User: The site on this bacterial DUSAM domain-containing protein mixes nonpolar helix surfaces with acidic and basic side chains. How can an antibody Fv cover the greasy parts without burying charges that have no partner?

Target sequence: MQAAIAAVHDEASRAEDTDWPQVLALYEVLMGLMDNPMVALNHAIATAMVHGPRAGLSLLEGLAREGRLEGNHRLDAVRAHLLERAGKTGAAVVHYRKAAERTTSLPERDYLLTQAARLSDEMA

Starting Fv: VH: EVQLQQSGTVLARPGASVKMSCKASGYTITDFEMHWVKQRPGQGLEWIGTIDFETDYESYNQKFKGKAKLTAVTSASTAYMEVSSLTNEDSAVYYCTRMRYYGDKTETYWGQGTSVTVSS VL: DVLMTQTPLSLPVSLGDQASISCRSSQSILNSYLNRLLEWYLQKPGQSPKLLIYKLSNRASGVPDRFSGSGSGTDFTLKISRVEAEDLGVYYCFQSGYGMTFGGGTKLEIK

In silico complex, binder last:
Amino acid sequence: MQAAIAAVHDEASRAEDTDWPQVLALYEVLMGLMDNPMVALNHAIATAMVHGPRAGLSLLEGLAREGRLEGNHRLDAVRAHLLERAGKTGAAVVHYRKAAERTTSLPERDYLLTQAARLSDEMA
Amino acid sequence: EVQLQQSGTVLARPGASVKMSCKASGYTITDFEMHWVKQRPGQGLEWIGTIDFETDYESYNQKFKGKAKLTAVTSASTAYMEVSSLTNEDSAVYYCTRMRYYGDKTETYWGQGTSVTVSS
Amino acid sequence: DVLMTQTPLSLPVSLGDQASISCRSSQSILNSYLNRLLEWYLQKPGQSPKLLIYKLSNRASGVPDRFSGSGSGTDFTLKISRVEAEDLGVYYCFQSGYGMTFGGGTKLEIK
């Protein structure tokens, strides 16, 4: 859980250094072995890194509709990051703020609000 | 009770645009997305796209990108779809729908449909 | 894009017969989660579609127990154990795990 959000958190150089096709292959195996929504969330992240943010967002839409991550700040944080990568900055700001409202971690909340503020400034 | 009330029948000419509406009531509309579905006479259902009332984020079936434009006015509880550059292929019934959601809210709600006929 | 292929296109039956409708997806990207996001709809003539089955096999409220859904991988089936006149109409499978896609529809009609 934290590893997936941390990977999204430090996106530019770490994303390029990570072997995302290998990570995706791992999560595809895990998806076959267990019915865990956090595994599915990480799978969506890996899919986005290999196949683009819209592919990941399609998986997140299904995961949100499935409902086991309702109210979970990690779903909103990942969605915000993928929306940002897809160029949907207005929607990304909304989800960064929702994730910040839903986490109990002050450092994580500060990070998420900083991302929302940065994107809001870029849209001005 | 949940209701989705769609605008009335439209007769249009080729090349024109049509904008239809779907007014939602009986629930908190910012908690749900609104979907649009096309059905040509005697044909199957096609998903067009989705709009989120809270964020105005739109997601489209690739087939309908550039053909359909989804908007929402949250203060009026109304979603809109505009279909442009009309051809005979656009003659259909168009539904708005709130599809199944998580938890105790497994029910779906469909509008009555808006019939669009494109004639020369 | 995940395509959903339904067979048959038309299914003539006698009342009381068992009916079986097949739906196949073009890919199985989220095996467990596609099962959770597979639905079946019935559209009766002149009506909007209505949900019959959600999460592969769960009957929606008010749906009789003669309806059952099953499947795995890319292959999904809706069965009606004893067809009644009120069951006539067009059946659609629907997936929302990878985009959103309806099957082409299967018309259930009396011989």

Reply: It has to match both shape and charge, since stripping water from a polar group is costly unless something takes its place. Every structure and binding effect here is computed, not measured. Numbering is sequential along each chain; binder residues carry HC (heavy chain) or LC (light chain), and all others are the target's.

User: What does the first step, HC S59I with LC L30N, do?

Reply: HC Ser59 in CDR-H2 grazes target Glu61, and LC Leu30 in CDR-L1 rests against Met31. The pair is predicted to impair binding severely, so the start remains the running best. No reliable bound structure emerges. Each replacement may mismatch its neighbour's polarity, but their effects cannot be separated.

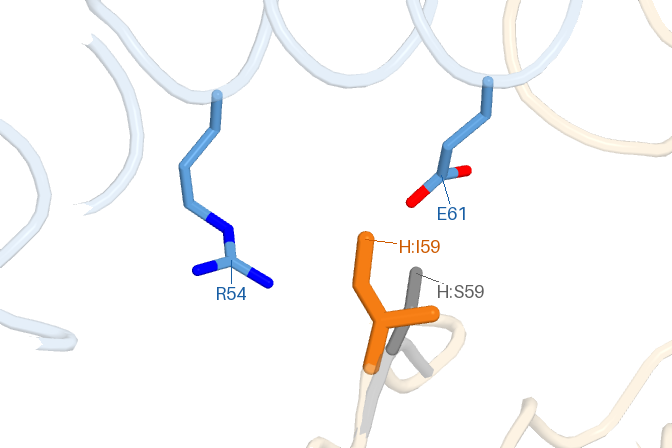
HC S59I near Arg54 and Glu61, with the old side chain gray, the new one orange and target residues blue. Dashes in these pictures mark polar contacts in a single prediction; the discussion ignores those that don't recur across predictions.

User: What about LC L30P/M100P?

Reply: LC Leu30 touches target Met31, while LC Met100 in CDR-L3 lies against Arg65. This variant is predicted to bind far more weakly and is dropped. Its placement is uncertain; proline restricts the backbone and could distort either loop.

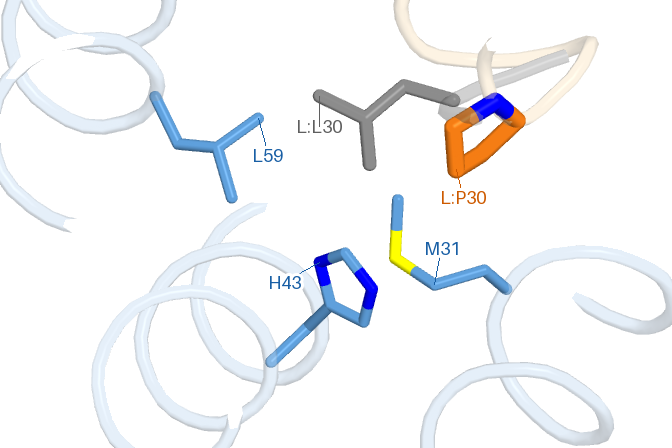
LC L30P with target Met31, His43 and Leu59.

User: And HC T55S with LC M100P?

Reply: HC Thr55 in CDR-H2 sits on target Ala91 and Val94, and LC Met100 on Arg65. The modelled interface improves, making this the running best. HC Ser55 keeps both contacts, LC Pro100 only brushes Arg65, and HC Arg100 loses its backbone hydrogen bond to Arg65. These contacts do not explain the gain, though tolerance of LC Pro100 here casts suspicion on LC L30P in the previous step.

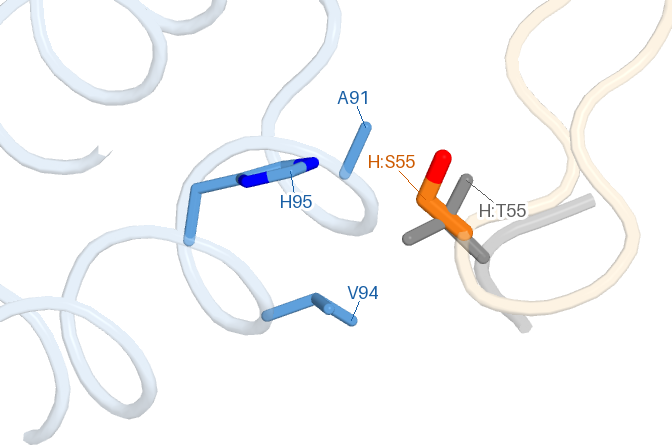
HC T55S beside target Ala91, Val94 and His95.

User: What happens with HC Y57F?

Reply: HC Tyr57 in CDR-H2 leans on target Leu83 and Lys88. Removing its hydroxyl is predicted to impair binding, so tyrosine stays. The phenylalanine meets Arg54, Leu57 and Leu83. A backbone hydrogen bond forms from HC Glu58 to Arg54, while one from LC Gly99 to Ser58 disappears. The hydroxyl may help seat the ring among charged neighbours.

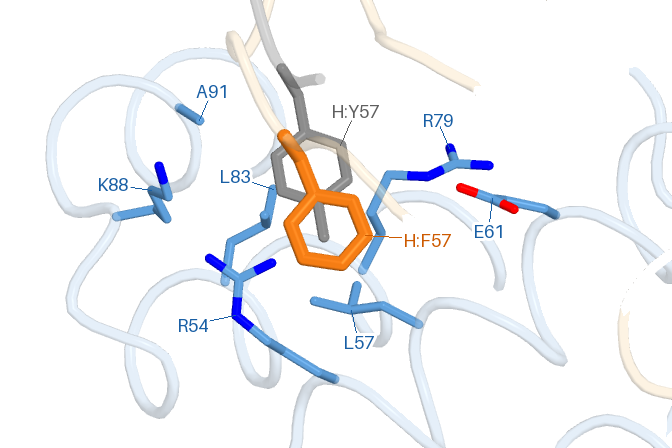
HC Y57F among target Arg54, Leu57, Leu83 and Lys88.

User: How does HC E54T/S55G fare?

Reply: In CDR-H2, HC Glu54 touches target Val94 and forms a salt bridge with Lys98, while HC Ser55 contacts Ala91 and Val94. The modelled interface deteriorates sharply, and neither replacement is kept. There is no dependable pose to inspect, but losing the charge pair or loosening the loop with glycine could be responsible.

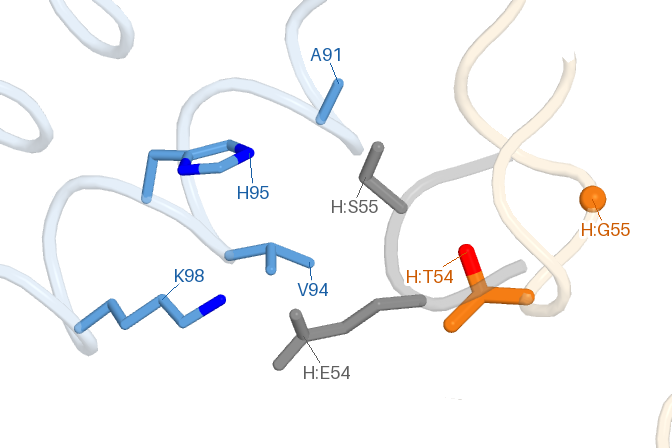
HC E54T/S55G with target Ala91, Val94, His95 and Lys98.

User: What comes of HC Y101I with LC G97A?

Reply: HC Tyr101 in CDR-H3 has no consistent target contact, and LC Gly97 in CDR-L3 skims Ser58, Gly62 and Arg65. The variant is predicted to bind more weakly and is set aside. HC Ile101 grazes Arg65, and LC Ala97 grazes Ser58 and Leu59. LC Asn31 gains contact with Met31 as LC Ser32 leaves Asp35, suggesting a shift in seating that either replacement might cause.

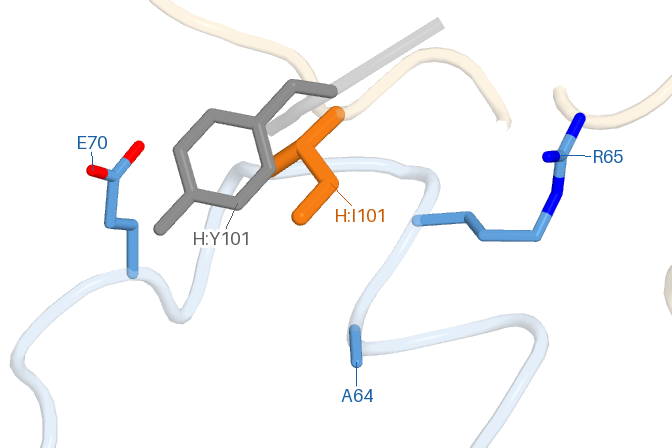
HC Y101I near target Ala64, Arg65 and Glu70.

User: And LC L30P/Y98S?

Reply: In the running best, LC Leu30 touches target Leu59, and LC Tyr98 in CDR-L3 covers Ser58 and Leu59. Replacing both is predicted to impair binding greatly, so both stay. No trustworthy pose results. Every variant lacking LC Leu30 has fared much worse, hinting that it matters, although it never changed alone.

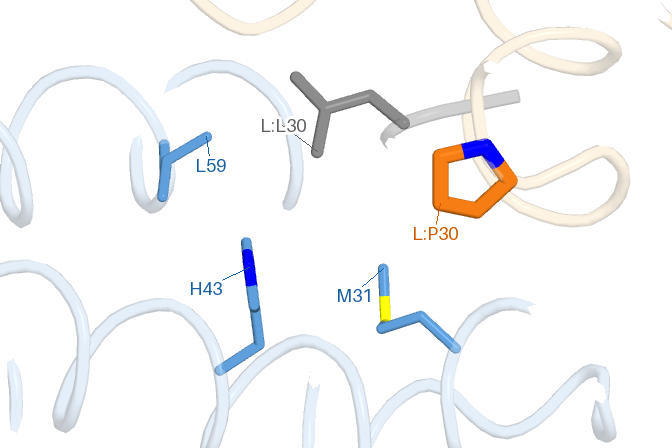
LC L30P alongside target Met31, His43 and Leu59.

User: What does LC S96R do by itself?

Reply: LC Ser96 in CDR-L3 makes a backbone hydrogen bond to target Arg65. With arginine, the Fv is predicted to bind much more weakly, and the running best stands. The complex cannot be placed confidently. A bulky cation probably crowds and repels Arg65.

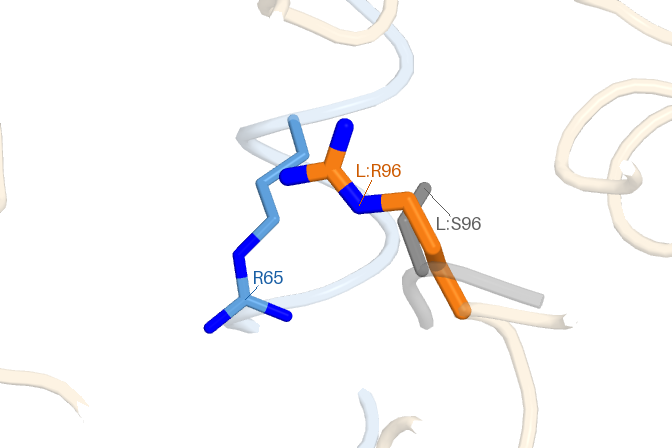
LC S96R next to target Arg65.

User: How about HC E54Y with LC R36D?

Reply: HC Glu54 touches target Val94 and pairs with Lys98. LC Arg36 in CDR-L1 forms salt bridges with Asp35 and Glu66, while lying against the like-charged Arg68. The modelled interface deteriorates badly, and the pair is discarded. No clear pose emerges; plausibly, both replacements forfeit charge pairing, and the aspartate also repels the target's acids.

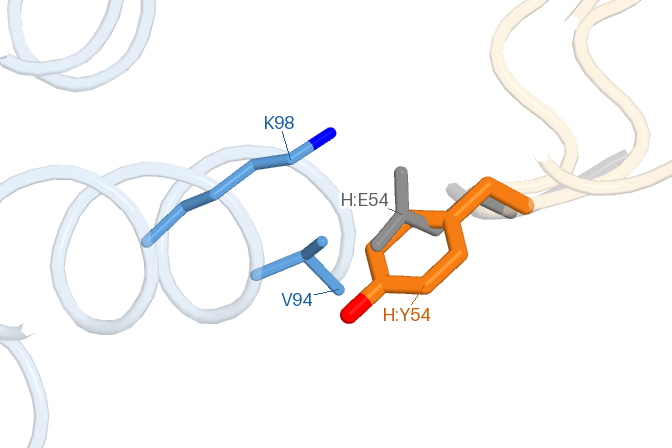
HC E54Y with target Val94 and Lys98.

User: What follows from HC Y57F/Y102K?

Reply: HC Tyr57 contacts target Leu83 and Lys88, and HC Tyr102 in CDR-H3 rests on Glu70. This step is predicted to impair binding and is not carried forward. HC Phe57 retains those contacts and adds Leu57, but HC Lys102 scarcely reaches Glu70. Elsewhere, HC Arg100 meets Ala64 and LC Tyr41 hydrogen-bonds to Arg65. Since HC Y57F was unfavorable alone, the lysine's share is unclear.

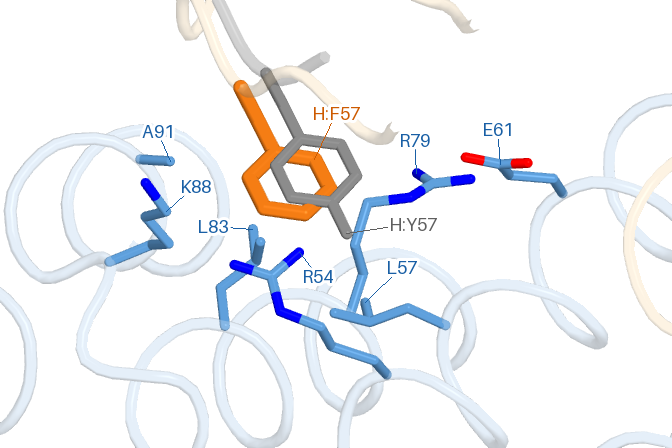
HC Y57F surrounded by target Arg54, Leu57, Leu83 and Lys88.

User: What about LC I29H?

Reply: LC Ile29 in CDR-L1 makes no lasting contact with the target. Histidine is predicted to improve binding and joins the running best. It lightly touches Glu28, Met31 and His43. A polar ring may suit this partly polar edge, though such faint contacts make a tentative explanation.

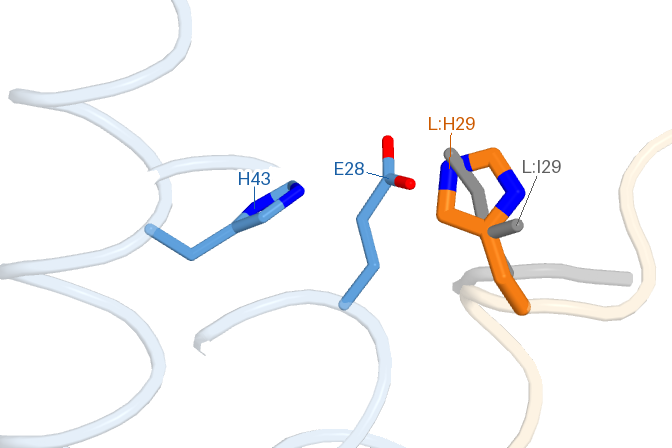
LC I29H near target Glu28 and His43.

User: And LC S32P/Y98P?

Reply: LC Ser32 in CDR-L1 lies against target Asp35, and LC Tyr98 against Ser58 and Leu59. The variant is predicted to bind more tightly and becomes the running best. LC Pro32 reaches Met31 as well as Asp35, LC Pro98 keeps Leu59, and LC Gly97 gains a backbone hydrogen bond to Arg65. The prolines may steady useful loop shapes while offering compact nonpolar surfaces, but neither can be credited separately.

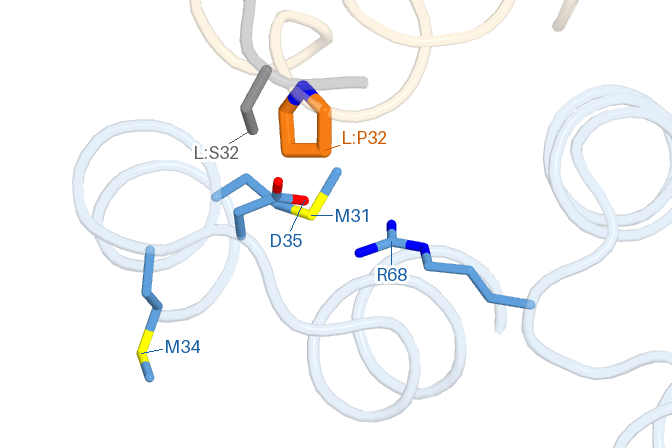
LC S32P with target Met31, Met34, Asp35 and Arg68.

User: What does LC H29P do?

Reply: LC His29 now rests on target Glu28. The modelled interface deteriorates with proline, so histidine is retained. LC Pro29 finds no stable contact, LC Tyr33 leaves Met31, and LC Gly99 loses its backbone hydrogen bond to Ser58. The disturbance appears to spread beyond the replaced residue, perhaps through altered loop shape.

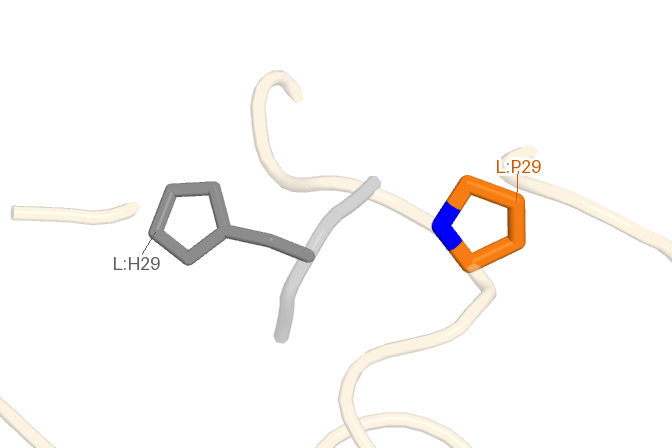
Close-up of LC H29P.

User: How does LC R36K compare?

Reply: LC Arg36 bridges target Asp35 and Glu66 and touches Arg68. The lysine version is predicted to bind more weakly, leaving the running best unchanged. Only the Asp35 salt bridge survives. Charge alone seems insufficient: arginine's broad guanidinium group can span two acids more readily than lysine's single amino group.

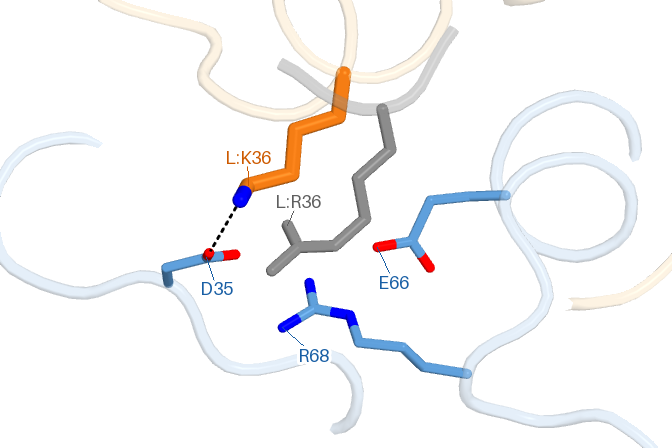
LC R36K among target Asp35, Glu66 and Arg68.

User: What happens with HC E54Y/Y102H?

Reply: HC Glu54 contacts target Val94 and pairs with Lys98. HC Tyr102 now touches Gly67 and shares a backbone-to-backbone hydrogen bond with Arg65. The combination is predicted to impair binding severely and is rejected. HC Tyr54 lies on Val94 and Lys98 without a salt bridge, HC His102 contacts Glu70 instead of Arg65 and Gly67, and LC Pro98 adds Ser58. The new packing probably cannot repay the lost polar interactions.

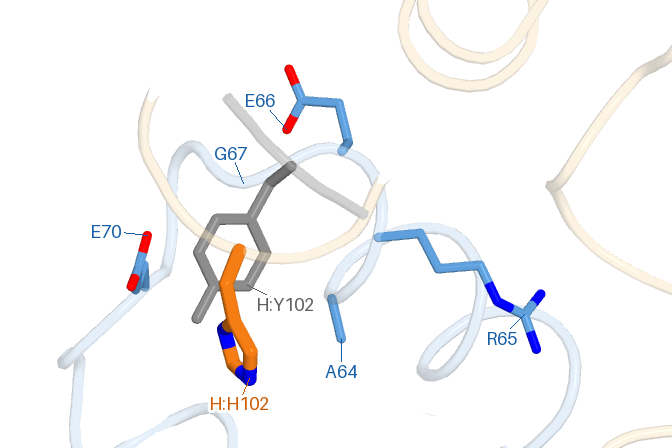
HC Y102H beside target Arg65, Gly67 and Glu70.

User: And HC S55T with LC P98Y?

Reply: HC Ser55 sits on target Ala91 and Val94, and LC Pro98 on Leu59. With these starting residues restored, the modelled interface deteriorates greatly, so the running best holds. No convincing pose remains. Both residues were accommodated at the start, which suggests that their fit depends on the other replacements made since.

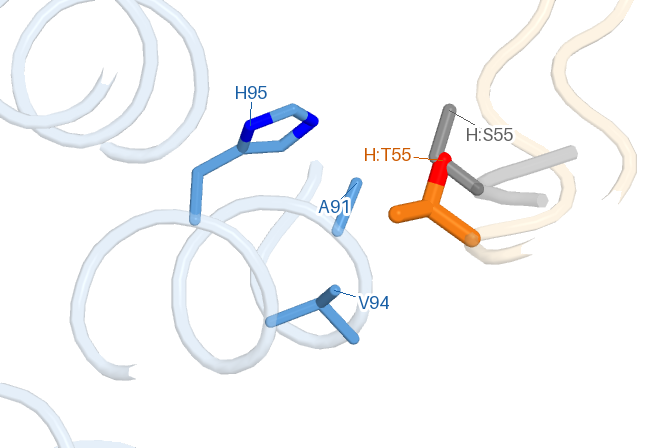
HC S55T near target Ala91, Val94 and His95.

User: What about HC Y57P with LC Y33W?

Reply: HC Tyr57 now hydrogen-bonds to target Arg54 and contacts Leu57, Leu83 and Lys88. LC Tyr33 in CDR-L1 nestles against Met31, Gly62 and Leu63 and hydrogen-bonds to the Leu59 backbone. This variant is predicted to bind far more weakly and is not kept. Its pose is unresolved. Proline removes a broad aromatic surface, and tryptophan may be too large for its niche; either could account for the loss.

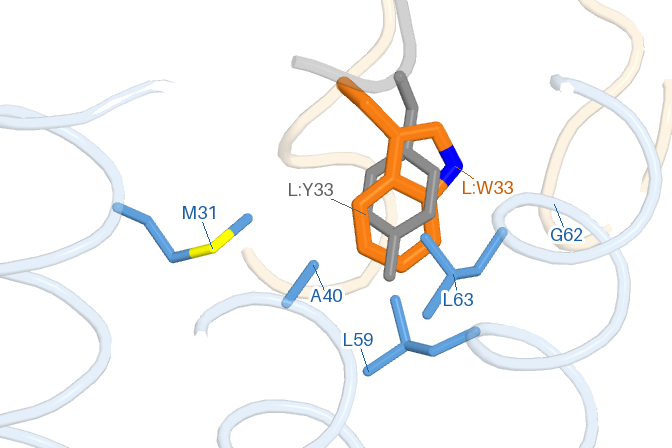
LC Y33W with target Met31, Ala40, Leu59, Gly62 and Leu63.

User: Which design is best overall?

Reply: The one carrying HC T55S and LC I29H/S32P/Y98P/M100P. It is predicted to bind far more tightly than the start, and its interface is modelled with confidence.

Its sequence: VH: EVQLQQSGTVLARPGASVKMSCKASGYTITDFEMHWVKQRPGQGLEWIGTIDFESDYESYNQKFKGKAKLTAVTSASTAYMEVSSLTNEDSAVYYCTRMRYYGDKTETYWGQGTSVTVSS VL: DVLMTQTPLSLPVSLGDQASISCRSSQSHLNPYLNRLLEWYLQKPGQSPKLLIYKLSNRASGVPDRFSGSGSGTDFTLKISRVEAEDLGVYYCFQSGPGPTFGGGTKLEIK

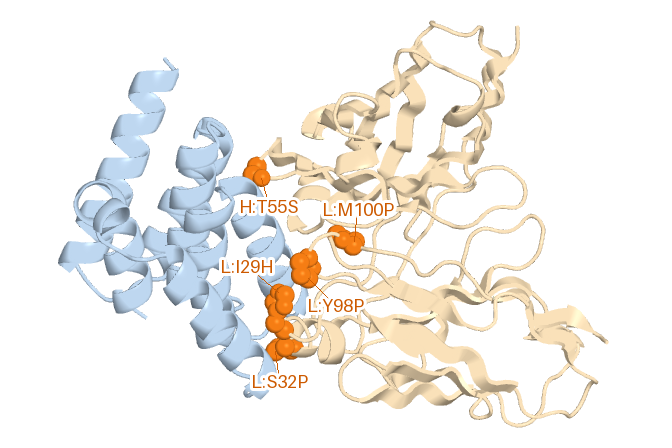
The whole final complex, with the target pale blue, the binder pale orange and side chains that differ from the start as orange spheres.

User: So what does this target want from a binder?

Reply: The predictions favor complementary charges spread across the site: HC Glu54 for target Lys98, HC Glu33 for Arg65, and LC Arg36, in preference to lysine, for Asp35 and Glu66. Target Arg65 is a hub, also engaging the backbones of HC Tyr102, LC Ser96 and LC Gly97, with HC Tyr101 and LC Leu37 against it.

On the nonpolar patches, they favor HC Tyr57 and LC Tyr33, which combine ring packing with a hydrogen bond. LC His29 suits the edge by Glu28. Compact residues, namely HC Ser55 and LC Pro32, LC Pro98 and LC Pro100, are favored in the combinations tried.

They argue against a bulky cation at LC position 96, phenylalanine at HC position 57 and proline at LC position 29. Less certainly, because the evidence comes from paired replacements, they also discourage giving up the charge of HC Glu54 or replacing LC Leu30, LC Tyr33 or HC Tyr102.